Interviewer: The target is a glycosyltransferase from Panacibacter, possibly just one domain of it.

Target sequence: MKAALIILVHDPVPCTVKTGKVDFISEQESFAMRRQLLMHTRHITIDLDADKFLFVNESSDDDIWNRSIYLRRMQRGWGRGDIMMHAFETVFRMGYSKVVMICSDSIETETTHLIHAYDHLNNYDVVIGPAQEGGYYLIGMKKMQPLLFKYKAWNTPVLLQQTLDDIAQLRLTYHLQQVLNDVEEEKEKYLFKHRQ

Starting minibinder: SDEDIEGLSDEEALAAAEEEFDKVQLLIFHKQKETGDEKKFDKHINQAEKAFDTAEKDPSLAKEIYKILVPIYKKVEKQ

Designer: Every structure and outcome here is computed by prediction, not measured in an experiment.

Interviewer: What does D42N+N46D do in the binder's second helix?

Designer: Predicted affinity rises sharply, and this becomes the working design. Binder D42 had a salt bridge with R67, in a target loop, while N46 only grazed that arginine. Now the roles reverse: D46 makes the bridge and N42 makes the glancing contact. The acid may be better placed one helical turn along, although neither swap is seen alone. Nearby contacts shift too, with binder E38 trading a hydrogen bond to the R67 backbone for one to target N66.

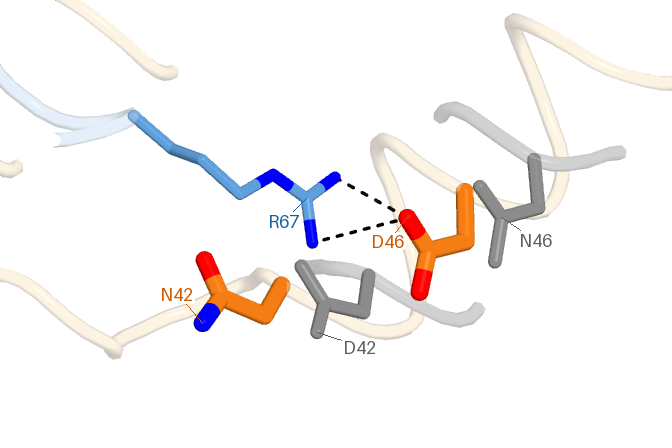
D42N+N46D beside target R67, with old side chains in gray, new ones in orange and target residues in blue. Throughout, dashed lines are the polar contacts of just the one model drawn; the text follows the consensus of the predictions, so the two can differ.

Interviewer: What about Q25W+L26R, in the first helix?

Designer: The pair is predicted to be severely damaging, so it is dropped. Binder Q25 lay against target L71 and hydrogen-bonded to R73 and the backbone of R72, while L26 rested on target M94. After the swaps, the binder cannot be placed reliably. Tryptophan may be too bulky to follow that target strand, and arginine puts a charge at a hydrophobic contact. Either could be responsible.

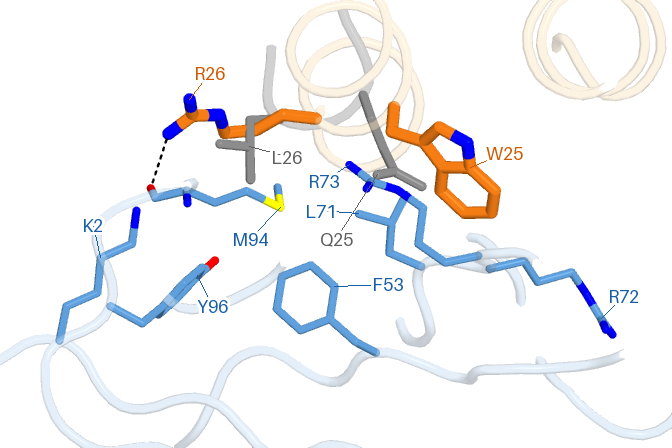
Q25W+L26R with target residues including L71, R72, R73 and M94.

Interviewer: And D46E, which keeps the charge?

Designer: Predicted affinity falls, and D46 stays. Both acids form a salt bridge with target R67, so the contacts alone don't explain the drop. Perhaps the shorter aspartate holds its charge in place with less flexibility to give up.

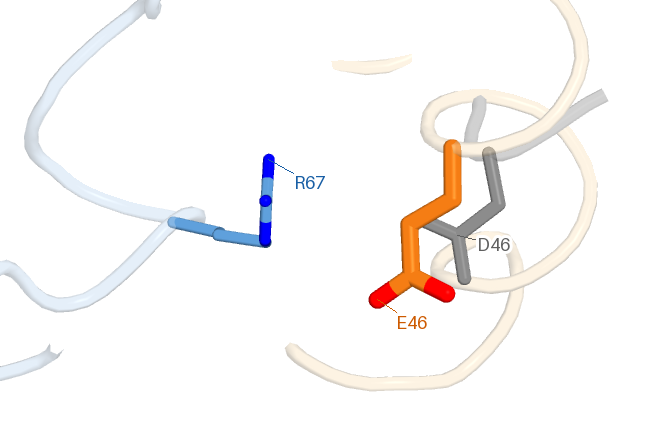
D46E next to target R67.

Interviewer: How does E49Q+E56K fare?

Designer: This candidate is expected to be a much weaker binder and is set aside. On the second helix, E49 sat at the fringe of target R67 and R72, and E56 formed a salt bridge with target R76. Neither replacement keeps a stable contact, and the bridge from binder D46 to R67 disappears as well. Removing one negative charge and reversing another probably suits these arginines poorly, though the effects can't be separated.

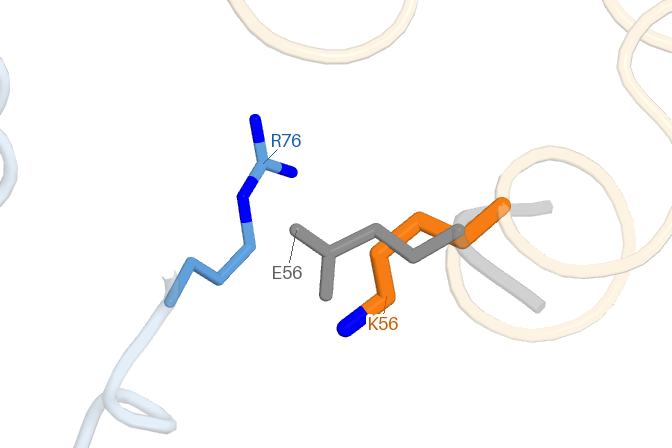
E56K near target R76.

Interviewer: What happens with F52L, on the same helix?

Designer: It is predicted to be beneficial, and it joins the working design. F52 had no consistent contact with the target, and L52 just brushes target R73. Meanwhile, binder E19 comes to lie against target R93, and binder E18 loses its salt bridges to R73 and R93. Those changes offer no clear reason for a gain. The smaller side chain might let the helices settle differently.

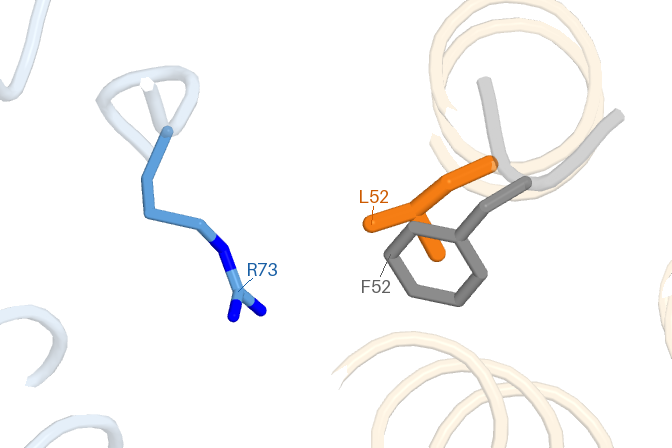
F52L near target R73.

Interviewer: Back on the first helix, what of H30R?

Designer: The swap is predicted to be neutral, and the working design keeps H30. The histidine only skims target K2, and arginine finds no lasting partner, so there seems to be little at stake here.

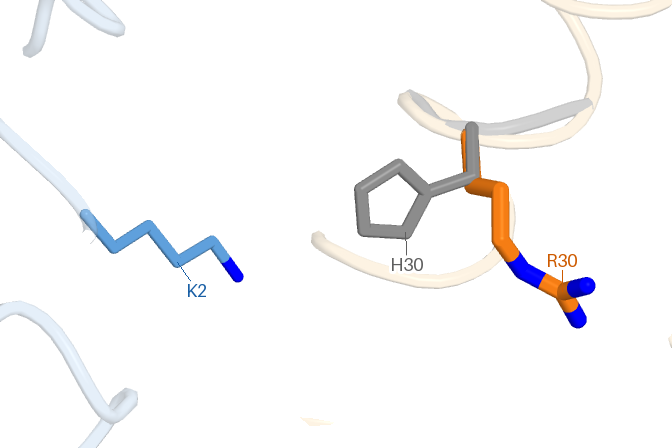
H30R with target K2.

Interviewer: And F29Q+H30A?

Designer: Predicted affinity falls steeply, so both are discarded. Binder F29 spread its ring across target D51, S68 and L71. Glutamine still meets L71 and adds a hydrogen bond to the S68 backbone, but no longer covers D51. A30 loses the faint contact with target K2, and a salt bridge appears between binder K57 and target E58. Since position 30 accepted arginine, I suspect the lost ring matters more, but the pair doesn't prove it.

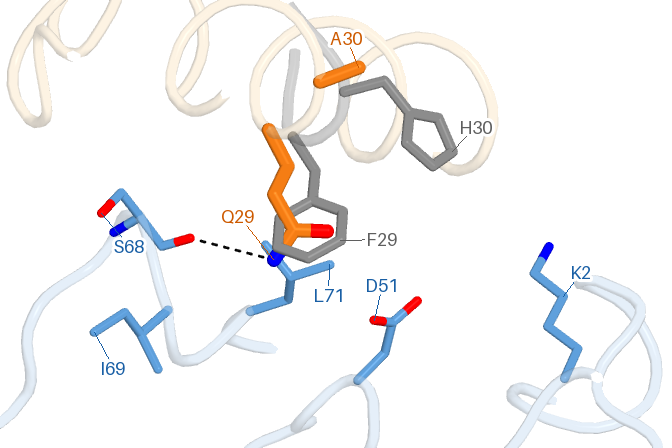
F29Q+H30A with target K2, D51, S68, I69 and L71.

Interviewer: What does K33R do, a turn further along?

Designer: It is predicted to be tolerated, with no real gain, so K33 remains. The lysine is only just within reach of target D51, whereas arginine forms a salt bridge with it. A new bridge need not help, possibly because water already satisfies both charges well.

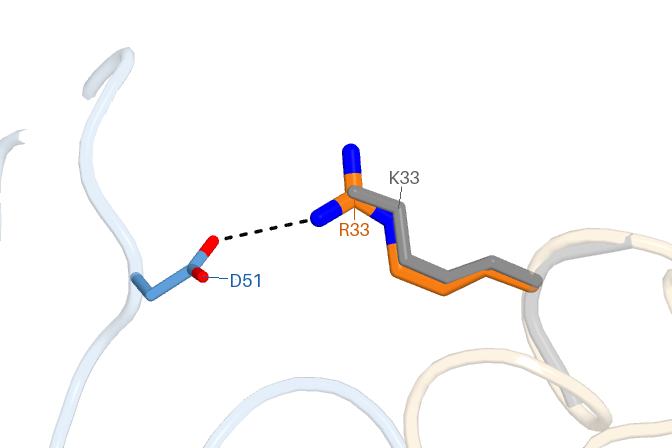
K33R beside target D51.

Interviewer: How about F21Y+F29I?

Designer: A large loss of affinity is predicted, and the pair is left behind. Binder F21 leaned on target R73, and F29 covered target D51, S68 and L71. The new candidate has no dependable binding position. Tyrosine adds a hydroxyl that needs room and a partner, while isoleucine replaces a flat ring with a shorter, branched shape. Both candidates lacking F29 do badly, but each carries another swap.

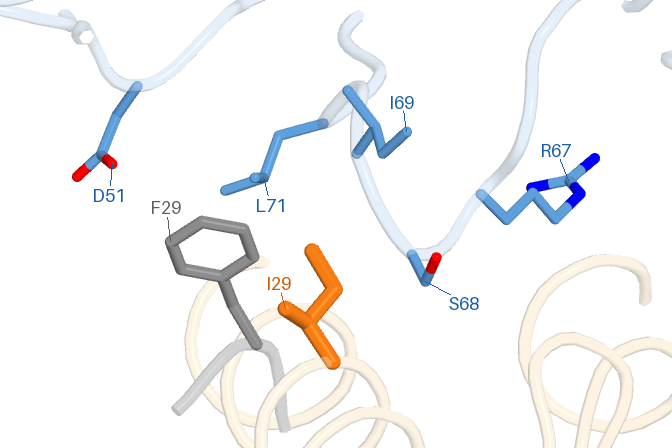
F29I with target residues including D51, S68 and L71.

Interviewer: What does Q25V do by itself?

Designer: It is predicted to be strongly deleterious, and Q25 stays. The glutamine combines packing on target L71 with hydrogen bonds to R73 and the R72 backbone. Valine's short, nonpolar side chain cannot make such bonds, which may be why no convincing complex emerges.

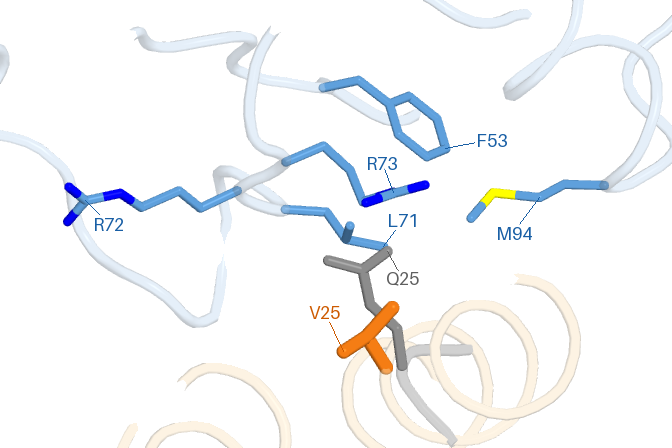
Q25V with target F53, L71, R72, R73 and M94.

Interviewer: And D22Y, about a turn earlier?

Designer: The result is expected to be a far weaker binder and is not kept. Binder D22 bridges target R73 on a strand and R93 on a helix, and also touches target M94. With tyrosine, the binder's placement becomes uncertain. A small acid between arginines has become a large neutral ring, so lost charge, crowding or both could be at work.

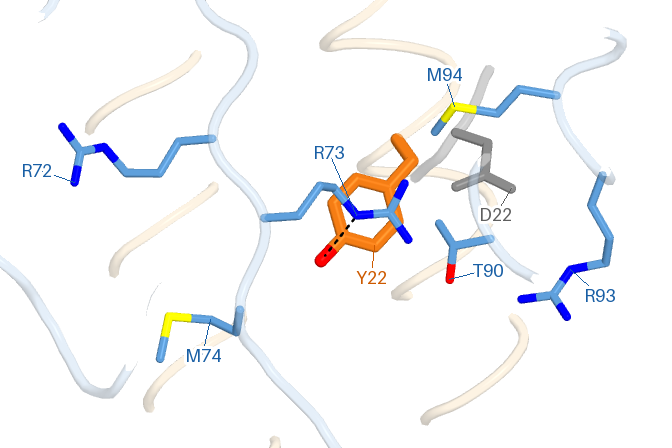
D22Y with target residues including R73, R93 and M94.

Interviewer: What about E38I, in the loop between the binder's helices?

Designer: That is predicted to be damaging, though less drastically, and E38 is retained. The glutamate hydrogen-bonds to target N66 and rests on target S68. Isoleucine preserves the S68 contact but gives up the hydrogen bond, suggesting that this target loop prefers a polar neighbor.

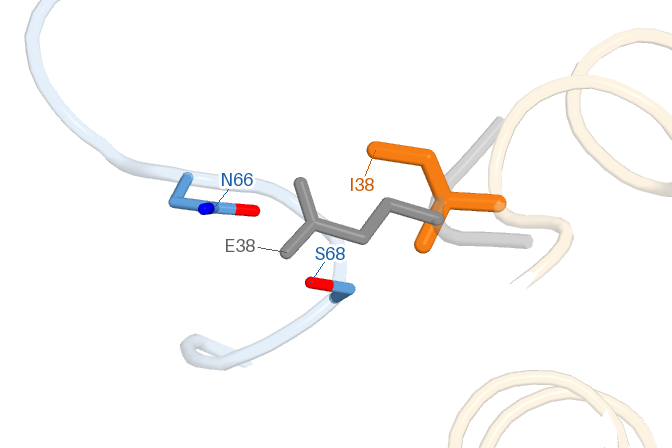
E38I beside target N66 and S68.

Interviewer: What comes of D46T+E49T?

Designer: Predicted affinity drops a long way, so both acids stay. In the current working design, binder D46 and E49 each form a salt bridge with target R67, and neither threonine stays in touch with the target. Binder E18 regains its bridge to target R73, while Q25 loses its hydrogen bond to that residue. The likeliest cause is that R67 loses its acidic partners, though I can't divide the cost between them.

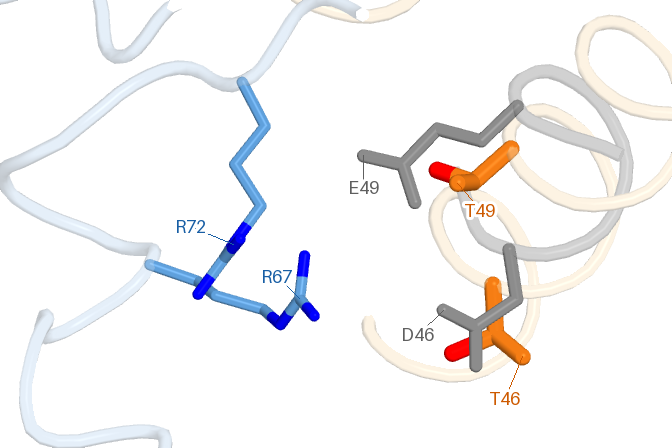
D46T+E49T with target R67 and R72.

Interviewer: How does Q25Y compare with the working design?

Designer: It is expected to bind far more weakly and is rejected. In place of glutamine's contacts with target L71, R72 and R73, there is no trustworthy arrangement at all. Tyrosine can hydrogen-bond, but with a different reach and a rigid ring. Taken with valine and tryptophan, this suggests the site needs the shape and bonding pattern of a slim amide.

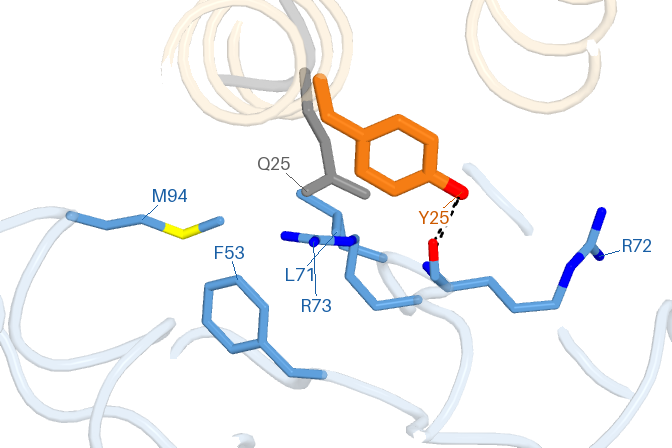
Q25Y with target F53, L71, R72, R73 and M94.

Interviewer: What about reversing a charge on the first helix with E19R?

Designer: This is predicted to be advantageous, and it enters the working design. Binder E19 lay against target R93 without a salt bridge, and R19 lies against it too. The contacts don't account for the gain, and charge alone would argue against it. Arginines can stack on one another, but that is only a possible explanation here.

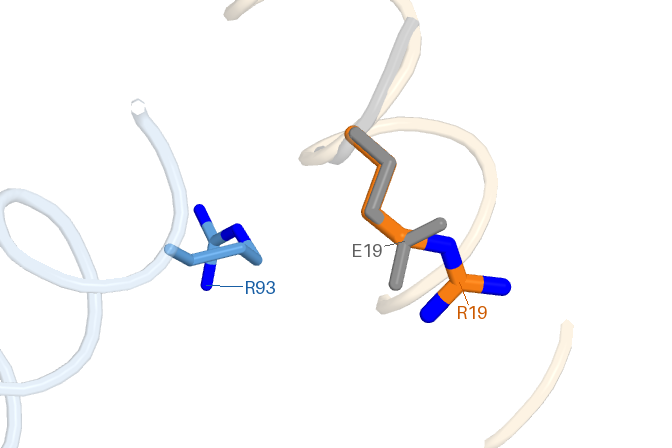
E19R beside target R93.

Interviewer: With R19 in place, what does Q25V+K33R give?

Designer: Predicted affinity plunges, and neither swap is adopted. Binder Q25 was hydrogen-bonded to the target's R72 backbone and R73, and K33 only grazed target D51. The candidate has no credible docked position. K33R alone was neutral earlier and Q25V alone was very damaging, so valine is the probable cause.

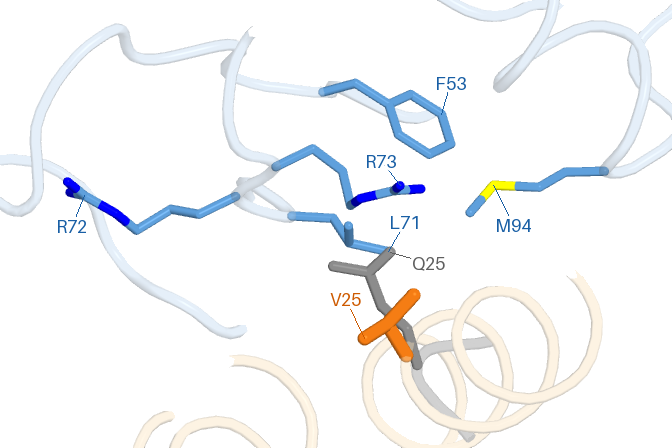
Q25V with target residues including L71, R72 and R73.

Interviewer: And Q25V alone on this working design?

Designer: It is again predicted to be highly deleterious, so Q25 is kept. Without the glutamine against target L71, R72 and R73, the binder's position is once more unresolved. The loss therefore doesn't require K33R, and R19 doesn't offset it.

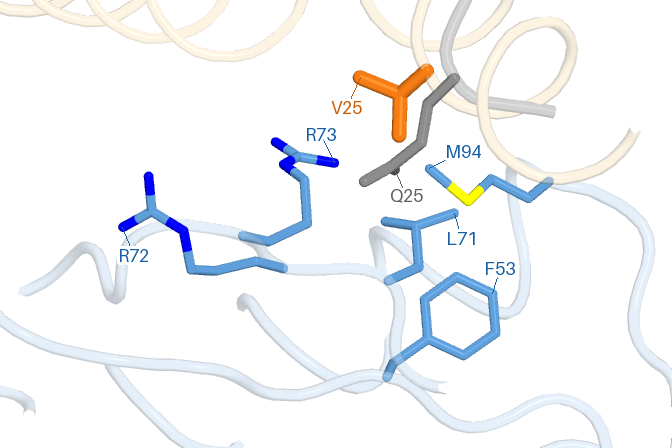
Q25V near target F53, L71, R72, R73 and M94.

Interviewer: Which design comes out best overall?

Designer: The one carrying E19R+D42N+N46D+F52L. It is expected to be a much stronger binder than the start, and its interface is modelled with confidence.

Final sequence: SDEDIEGLSDEEALAAAEREFDKVQLLIFHKQKETGDEKKFNKHIDQAEKALDTAEKDPSLAKEIYKILVPIYKKVEKQ

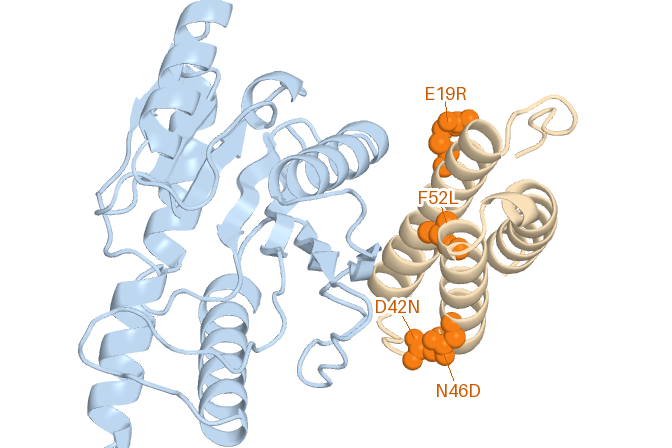
The whole final complex, with the target in pale blue, the binder in pale orange and side chains that differ from the start as orange spheres.

Interviewer: So what does this target want from a binder?

Designer: The predictions favor acids placed against its arginines, along with a closely fitted first helix. On that helix, they favor glutamine at 25 for hydrogen bonds to the target's R72 backbone and R73, and a small acid at 22 between target R73 and R93. Binder F21, L26 and F29 supply packing against target R73, M94 and the patch around L71, although the evidence for each comes from paired swaps.

On the second helix, they favor aspartate over glutamate at 46 for target R67, with E49 bridging target R67 and R72, and E56 resting on target R76. Binder E38 does better than isoleucine beside target S68. Leucine at 52 and arginine at 19 help for reasons that remain unclear, while positions 30 and 33 accept arginine without benefit.

The predictions argue against valine or aromatic rings at 25, tyrosine at 22, replacing the F29 ring, and stripping acids from the target-facing side of the second helix.